# Interface replacements in an antibody Fv modelled against a DUF2188 protein

A helical surface that mixes small nonpolar side chains with polar and charged ones poses a double problem. A binder must fit closely over shallow hydrophobic patches while supplying partners for the polar groups it removes from water. Here that surface belonged to a DUF2188 domain-containing protein from Streptomyces, and the binder was an antibody Fv. All structures and binding outcomes were computer predictions, not measurements.

Target sequence: MDADHRVITIDRHEWALKSPAHHTEVEKTVAVAVEARATQAAHGKRTGDIHITASDDEVIVSFEAERPKNPKRGNTVAGQETTDA

Starting Fv: VH: EVQLEESGGGLVTPGGSLRLSCAASGYTFSNYGMSWVRQTPEKRLEWVAFISNDGNDKSYPDTVKGRFTISRDDAKNTLYLQMSSLQSEDTAMYYCTRGLFAGSDYWGRGTTLTVSS VL: QAVVTQESALTTSPGETVTLTCRSSTGAVADDLFINWVQEKPDHLFTGLIGATSNRNAGVPVRFSGSLIGGKAALTITGAQTEDEAIYFCALWYNKQWVFGGGTKLTVL

Here is the predicted structure of the unmutated complex.
């Protein structure tokens, strides 16, 4: 069996705060990212973890989303496949 | 601090149209997805519409698909629900909510739509 | 299609632990599901308590927790207080639609 060739589209969602950022601003930004990530997952995308990275200039909250080959497991009838529109 | 205020409800005859508005304040509106949820006279909650923070993802249940359109104007911090082909089953209190898929954390006080002949 | 079922009413006392459940007619509720809990207090005052099964929204007291128990979504109030008297709704994401349960009236005596 030969290897399958796949092309995967990945969306990177980012929110940038100017450094230094107050912790309450970071917490609000994480809440925004959590909702956006959940929205992507609900629409059938495979989502990565939320990351916070900091530099001298910015604090960045981010996640990645990609379209999976198979639908996400969830509140579906056992054995029933869902398709993303 | 976060406040959502719905308006535009009223009495409409079957087949009519109406636009609801939701004024948002106390947060950065453009960062959040927004939803409409309604409570029927029987006290059942029904999800009606969702729009993502960037406006690129909209979703509706089958019961309203094709009749209702959700939209947002981020410059005015306002969420809209354009309703057409209204039926008696659309009679409800309509709530604007912030978010949906990670939870609807803040809700407005609602605006009433009555569809009656 | 999917029917989401909750207890119609539960009674508890201040300081007691109470668990509200939320089940689906289509099968067991899975642990990576989109499960939301909403509180309605008198005069149509709605507040979201929990999203993504177990994540408390900001400002929600720690006595509220969400989980999966035996194929059902569960909202547990550890040390119930009189102000917790309310109607509690769950919502599940099925086939690209949010489906709400009928709500549980919690009485705290």
């Amino acid at each position: 069996m030969d290897a399958d060739h796949r092309v995967i589209t990945i969306d990177r969602h980012e929110w940038a705060l100017k450094s230094p950022a107050h912790h309450t601003e970071v917490e609000k930004t994480v809440a925004v990212a959590v909702e956006a990530r959940a929205t992507q997952a609900a629409h059938g995308k495979r989502t990565g973890d939320i990351h916070i990275t900091a530099s001298d200039d910015e604090v960045i909250v981010s996640f990645e989303a990609e379209r999976p080959k198979n639908p996400k497991r969830g509140n579906t009838v056992a054995g029933q496949e869902t398709t993303d529109a | 601090e976060v406040q959502l205020e719905e308006s535009g409800g009223g009495l409409v005859t079957p087949g009519g149209s109406l636009r609801l508005s939701c004024a948002a304040s106390g947060y950065t509106f453009s960062n959040y997805g927004m939803s409409w949820v309604r409570q029927t006279p029987e006290k059942r909650l029904e999800w009606v519409a969702f729009i993502s923070n960037d406006g690129n993802d909209k979703s509706y249940p089958d019961t309203v698909k094709g009749r209702f359109t959700i939209s947002r104007d981020d410059a005015k911090n306002t969420l809209y629900l354009q309703m057409s082909s209204l039926q008696s089953e659309d009679t409800a209190m309509y709530y604007c909510t912030r978010g949906l898929f990670a939870g609807s954390d803040y809700w407005g006080r609602g605006t009433t739509l009555t569809v009656s002949s | 299609q999917a029917v989401v079922t909750q207890e119609s009413a539960l009674t508890t006392s201040p300081g007691e632990t109470v668990t509200l459940t939320c089940r689906s007619s289509t099968g067991a509720v899975a642990d990576d599901l989109f499960i939301n809990w909403v509180q309605e207090k008198p005069d149509h005052l709605f507040t979201g308590l929990i999203g993504a099964t177990s994540n408390r929204n900001a400002g929600v007291p720690v006595r509220f927790s969400g989980s999966l128990i035996g194929g059902k979504a569960a909202l547990t109030i550890t040390g119930a207080q009189t102000e917790d008297e309310a109607i509690y709704f769950c919502a599940l994401w099925y086939n690209k639609q949010w489906v709400f349960g009928g709500g549980t009236k919690l009485t705290v005596l």

Binder residues were labelled VH or VL and numbered sequentially along each chain, not by an antibody numbering scheme. Each candidate was built from and compared with the parent sequence, the best design at that point. The starting Fv had no reliably predicted position on the target.

## Candidate 1

For VH G99S and F101L with VL L92Y and W93L, the model predicted impaired binding. The replacements exchanged an aromatic ring for leucine in both CDR-H3 and CDR-L3 and enlarged a nearby residue in each loop. Neither the parent nor the candidate was placed reliably, so no contact could explain the loss. The starting sequence was kept.

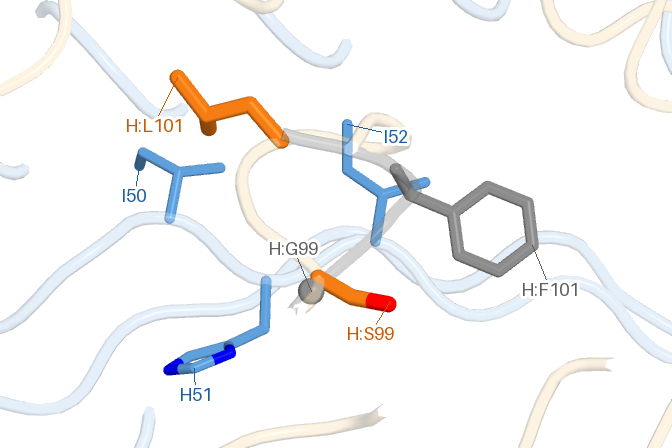
VH F101L and G99S are overlaid near target I50, H51 and I52, with old side chains in gray, new ones in orange and target residues in blue. In every panel, a dashed line is a polar contact in that particular model; the text counts only contacts that most of the models share.

## Candidate 2

For binding to the target, VH N31D, G99E, F101H and A102L were together predicted to be detrimental. The set added acidic side chains to CDR-H1 and CDR-H3. Such groups are costly to bury without a partner, but the binding geometry was too uncertain to show whether that happened. None of the replacements was carried forward.

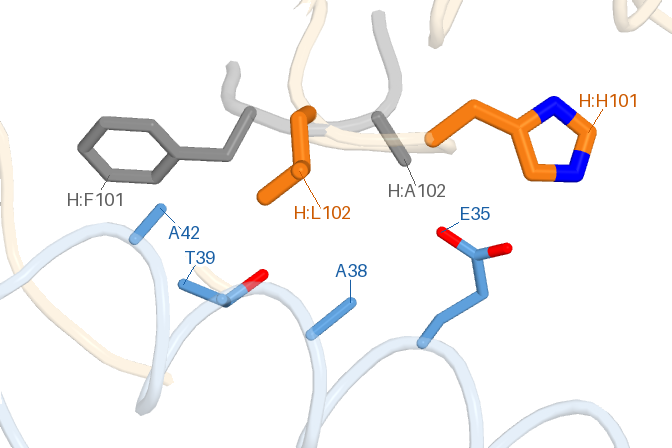
VH F101H and A102L are shown with target E35, A38, T39 and A42.

## Candidate 3

With VH N53S, VL L92I and VL Y94V, the modelled affinity seemed about the same as that of the parent sequence. The first two replacements broadly preserved polar and aliphatic character, respectively, whereas the third removed a ring from CDR-L3. Without a dependable complex, the tie said little about these positions, and the parent was retained.

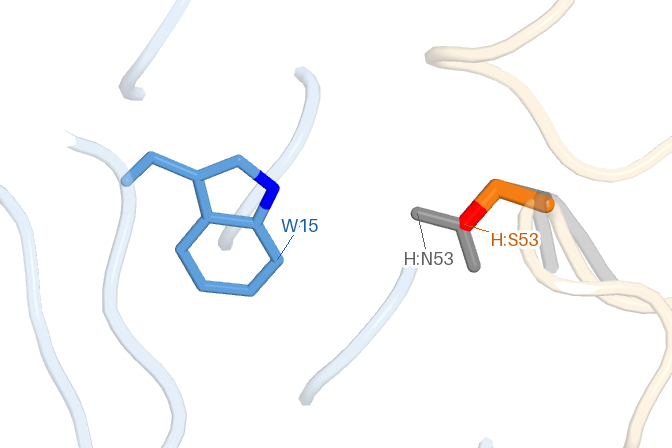
VH N53S is shown beside target W15.

## Candidate 4

The computed result for VH N31Y and L100P pointed to a probable loss in affinity. Proline restricts the backbone and removes an amide hydrogen, which may have distorted CDR-H3, while tyrosine added bulk to CDR-H1. No trustworthy contacts were available to distinguish these effects, and the pair was dropped.

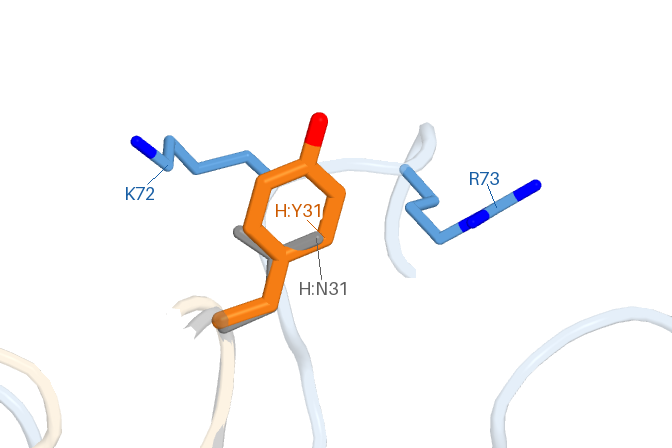
VH N31Y is shown with target K72 and R73.

## Candidate 5

In the model, VH S52Y, D57L and F101Y appeared to compromise binding. CDR-H2 became bulkier and lost a negative charge, and the ring at VH 101 gained a hydroxyl. The added hydrophobic surface did not settle the Fv on the target, and the cause of the decline remained unknown. The parent sequence stood.

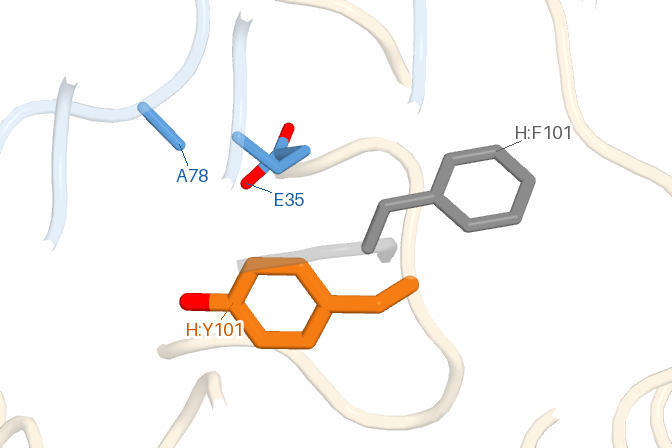
VH F101Y is shown with target E35 and A78.

## Candidate 6

Model output for VH G33K, VH A102R and VL L92H indicated impaired binding. Long, positively charged side chains replaced very small ones in the VH loops, where they could have caused crowding or been costly to desolvate. The complex was too poorly defined to test either idea, and the candidate was set aside.

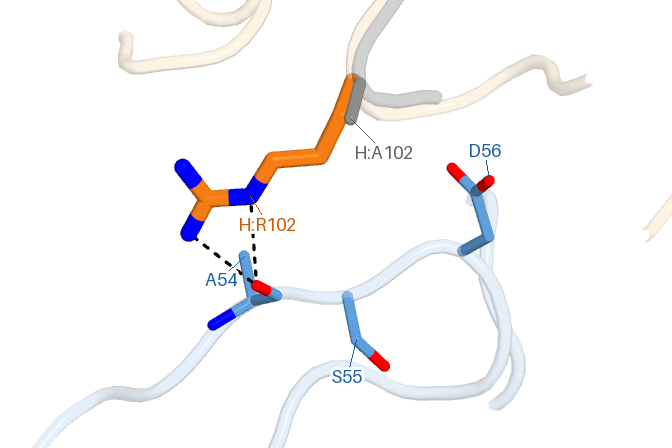
VH A102R is shown near target A54, S55 and D56.

## Candidate 7

VH F50N with VL N95S was detrimental to predicted binding. A small amide replaced a broad nonpolar ring in CDR-H2, and a polar side chain in CDR-L3 was shortened. The loss of aromatic surface was a plausible cause, although the orientation of the Fv remained unresolved. Neither replacement was kept.

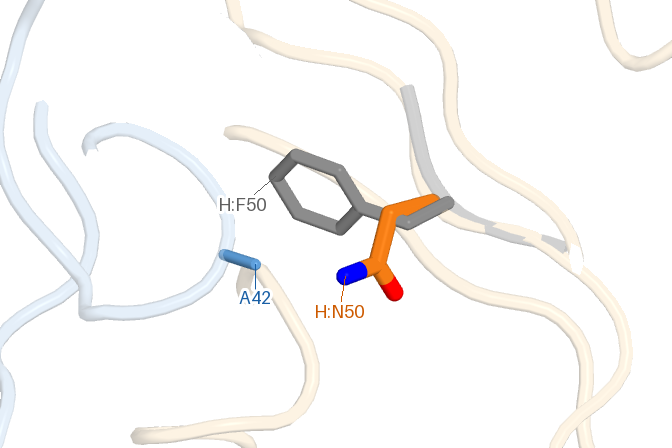
VH F50N is shown with target A42.

## Candidate 8

The variant carrying VH N31Y, VH G99D and VL F34T seemed to have a lower modelled affinity than the parent sequence. It gained a ring in CDR-H1, lost one in CDR-L1 and acquired a charge in CDR-H3, again without a credible binding mode. VH N31Y had now appeared in two unfavorable sets, as had an acid at VH 99, but neither had been tested alone. The starting sequence remained the parent.

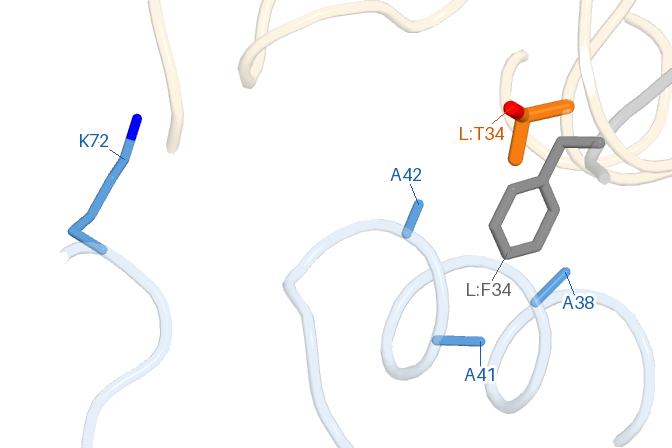
VL F34T is shown with target A38, A41, A42 and K72.

## Candidate 9

VH N53Y, N56Y and A102L with VL K96I appeared to boost predicted binding. The Fv now adopted a defined position. In CDR-H2, VH Y53 formed a hydrogen bond to target H13 and lay against target W15 and A36, whereas VH Y56 only grazed target K45. In CDR-H3, VH L102 covered target V34, E35 and A38, with a backbone hydrogen bond to that glutamate. VL I96 in CDR-L3 rested against target H43.

Tyrosine plausibly suited VH 53 because its ring could span the target's strand and helix while presenting a polar tip. Leucine offered more nonpolar surface to the helix than alanine, although its presence in candidate 2 showed that it did not guarantee a gain. No single replacement could be credited, and all four entered the new parent sequence.

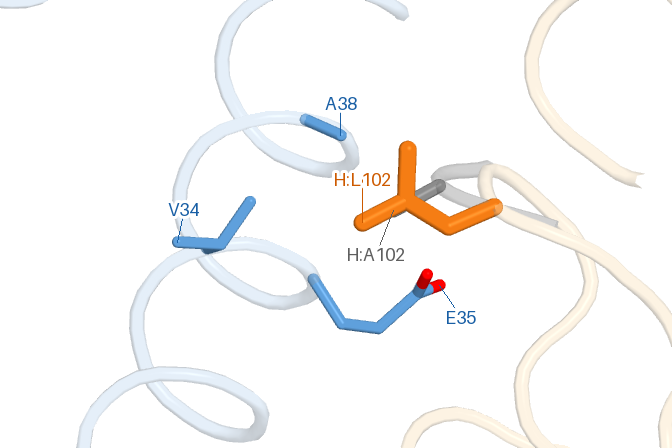
VH A102L is shown with target V34, E35 and A38.

## Candidate 10

The prediction for VH G33F, Y56D and G99D read as a probable large loss in affinity. In the parent, VH G33 had no persistent target contact, VH Y56 brushed target K45, and VH G99 lay just within reach of target E35. The candidate no longer docked reliably. Aspartate at VH 99 may have repelled target E35, or phenylalanine may have crowded the space left by glycine in CDR-H1. The set was rejected.

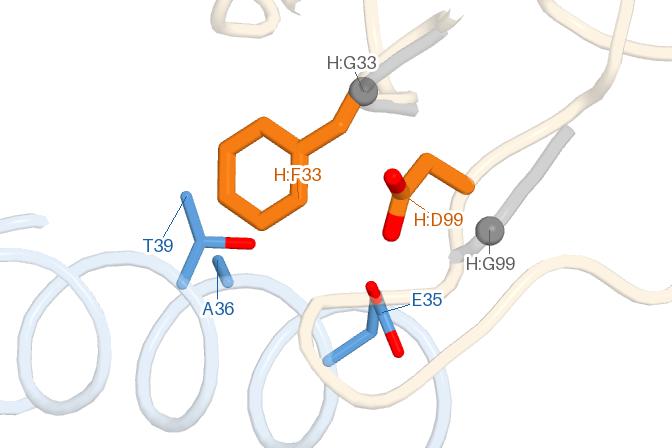
VH G33F and G99D are laid onto the parent's pose beside target E35, A36 and T39.

## Candidate 11

For VH D105N with VL L33H and W93F, the model predicted greatly improved binding. VL W93 had contacted target A42 and H43 and donated a hydrogen bond to the backbone of that alanine, whereas VL F93 kept only the packing against target A42. VH 105 in CDR-H3 and VL 33 in CDR-L1 made no lasting target contact before or after. Elsewhere, VH S59 lost its hydrogen bond to target H43, and VL F34 lost contact with target A38.

These contact changes did not explain the gain. A smaller ring may have let the loops settle, or removing a negative charge may have eased the approach to target E35. All three replacements were carried into the parent sequence.

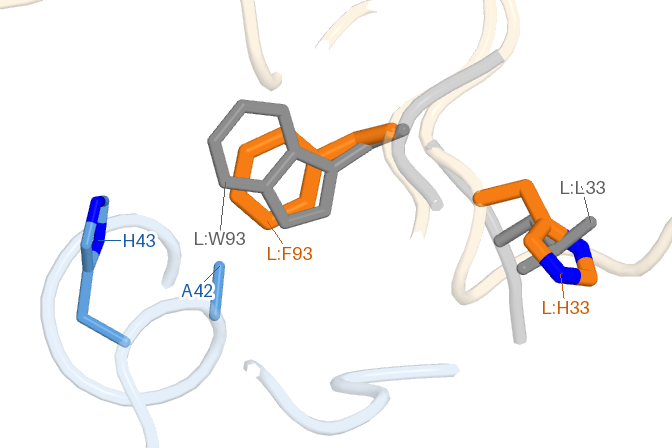
VL W93F and L33H are shown with target A42 and H43.

## Candidate 12

For binding to the target, VH Y53Q and D57W were predicted to be strongly detrimental. In the parent, VH Y53 formed hydrogen bonds to target H13 and Q40 and packed against target H13, W15 and A36. VH D57 lay against target H43 and formed a salt bridge with target K45. Glutamine lacked the flat ring and tryptophan lacked the charge, so either could have contributed to the loss of a defined complex. The parent was unchanged.

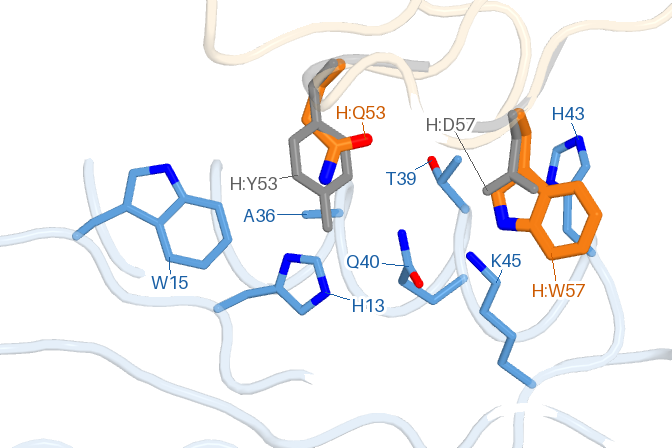
VH Y53Q and D57W are laid onto the parent's pose among target H13, W15, A36, Q40, H43 and K45.

## Candidate 13

With VH F50Y and VL F93M, the computed affinity seemed far lower than that of the parent sequence. Tyrosine at VH 50 still met target T39 and H43, but methionine at VL 93 only skimmed target A42, where phenylalanine had packed. The Fv shifted, and VH L102 lost its backbone hydrogen bond to target E35. The extra hydroxyl may have been hard to accommodate, or a flexible chain may have supported the helix less well than a ring. Both replacements were discarded.

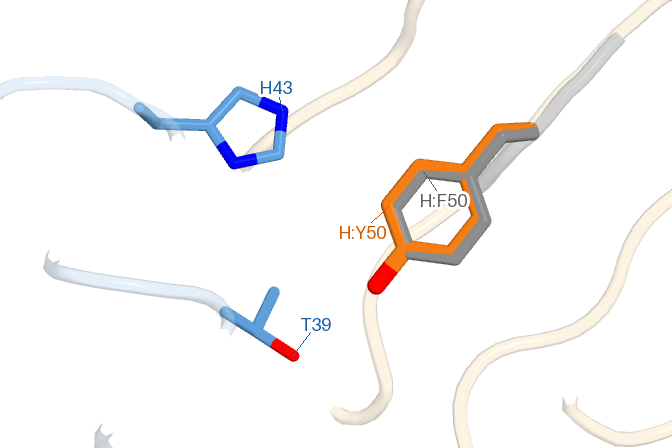
VH F50Y is shown with target T39 and H43.

## Candidate 14

VH Y53T and D57G with VL F34I and I96V gave a prediction best read as a large loss in affinity. Every replacement shrank a contacting residue, and the placement of the Fv became uncertain. Threonine was unlikely to span target H13, W15 and Q40 as VH Y53 had, and glycine could not form the salt bridge to target K45. The smaller VL residues may also have loosened packing at target A42 and H43. The parent sequence was kept.

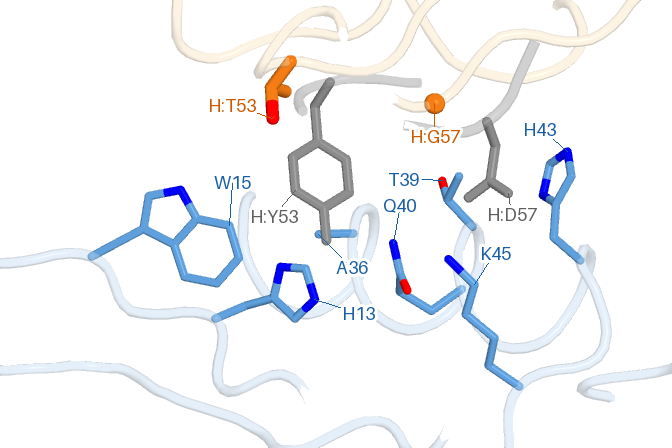
VH Y53T and D57G are laid onto the parent's pose among target H13, W15, A36, Q40, H43 and K45.

## Candidate 15

In the model, VH F50K, VH L102W and VL F93E appeared to compromise binding severely. Charged groups replaced the rings that had covered target T39 and H43 (VH F50) and target A42 (VL F93). Tryptophan may also have been too bulky for the place VH L102 had occupied against target V34, E35 and A38. No convincing complex remained to separate desolvation from crowding, and the candidate was dropped.

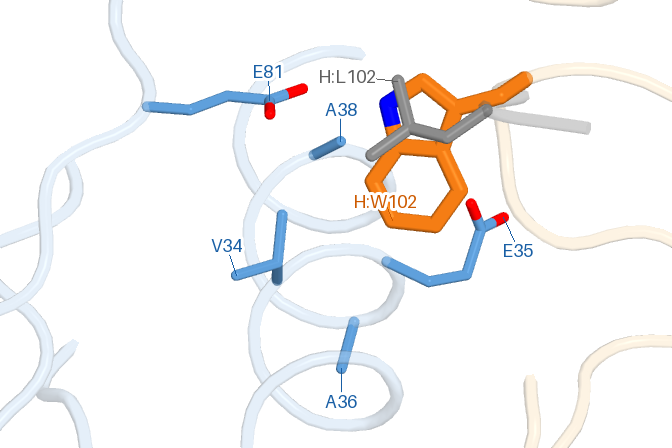
VH L102W is laid onto the parent's pose near target V34, E35, A36 and A38.

## Candidate 16

Model output for VH G99S and G103N indicated improved binding. Neither CDR-H3 glycine had made consistent target contact in the parent. VH S99 still made none, but VH N103 formed a hydrogen bond to target E35, and the Fv shifted on the target.

A neutral amide can donate to a carboxylate, making this bond a plausible source of the gain, although replacing glycines could also have stiffened the loop. VH G99S had been part of the unfavorable candidate 1, and its own contribution remained unresolved. Both replacements joined the parent sequence.

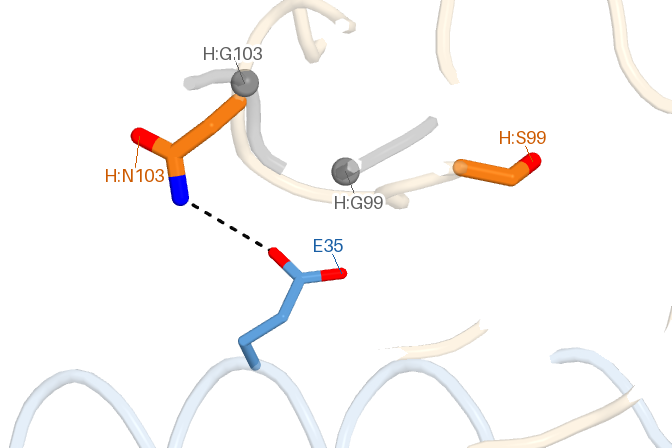
VH G103N and G99S are shown with target E35.

## Candidate 17

VH Y53N, Y56N and F101H with VL I96D were strongly detrimental to predicted binding. Returning VH 53 to asparagine removed the tyrosine that had engaged target H13, W15, A36, T39 and Q40, whereas VH Y56 had made only glancing contact with target K45 and R67. VH F101 had packed along target T39, A42 and H43, with a backbone hydrogen bond to target E35, and VL I96 had also met target H43. More polar residues probably weakened this packing, and the Fv could no longer be placed reliably. The parent was retained.

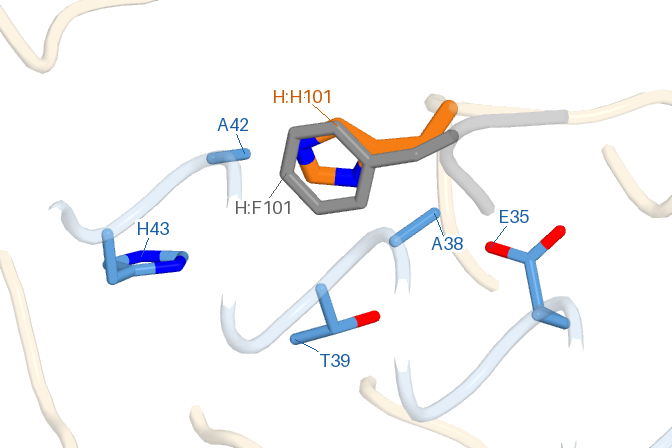
VH F101H is laid onto the parent's pose beside target E35, A38, T39, A42 and H43.

## Final design

Candidate 16 was the best overall. It carried VH N53Y, N56Y, G99S, A102L, G103N and D105N, together with VL L33H, W93F and K96I. Its predicted binding was far better than that of the starting Fv, and its interface was modelled with moderate confidence.

Final Fv: VH: EVQLEESGGGLVTPGGSLRLSCAASGYTFSNYGMSWVRQTPEKRLEWVAFISYDGYDKSYPDTVKGRFTISRDDAKNTLYLQMSSLQSEDTAMYYCTRSLFLNSNYWGRGTTLTVSS VL: QAVVTQESALTTSPGETVTLTCRSSTGAVADDHFINWVQEKPDHLFTGLIGATSNRNAGVPVRFSGSLIGGKAALTITGAQTEDEAIYFCALFYNIQWVFGGGTKLTVL

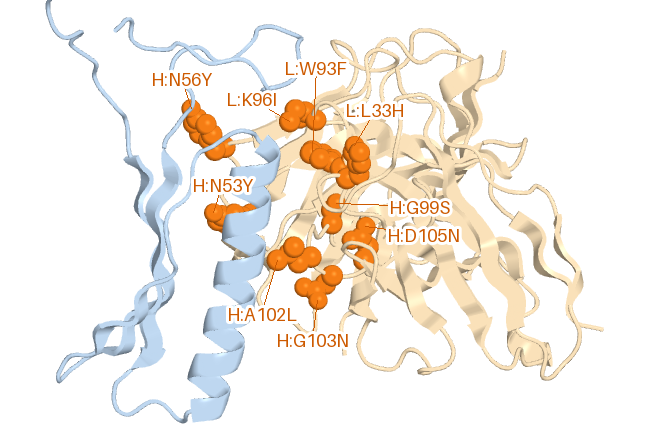
The final complex is shown with the target in pale blue, the binder in pale orange and side chains that differ from the start as orange spheres.

## What the predictions favored

The predictions favored nonpolar coverage of the target helix, supported by specific polar partners. Because every candidate combined replacements, preferences at individual positions were inferences. Leucine at VH 102 covered target V34, E35 and A38. Phenylalanines at VH 50, VH 101, VL 34 and VL 93, with isoleucine at VL 96, surrounded the patch formed by target T39, A42 and H43.

Tyrosine at VH 53 linked the helix to the target's strand residues H13 and W15, aided by VH N31 at target W15 and V32. An acid at VH 57 paired with target K45. Target E35 was met by a neutral donor at VH 103, backbone hydrogen bonds involving VH F101 and L102, and packing from VH L100.

The predictions disfavored sets that shortened VH Y53, removed the charge of VH D57, placed an acid at VH 99 or added bulk at VH 33. They also argued against charged residues at the packing positions VH 50, VL 93 and VL 96, where the best design used hydrophobic side chains.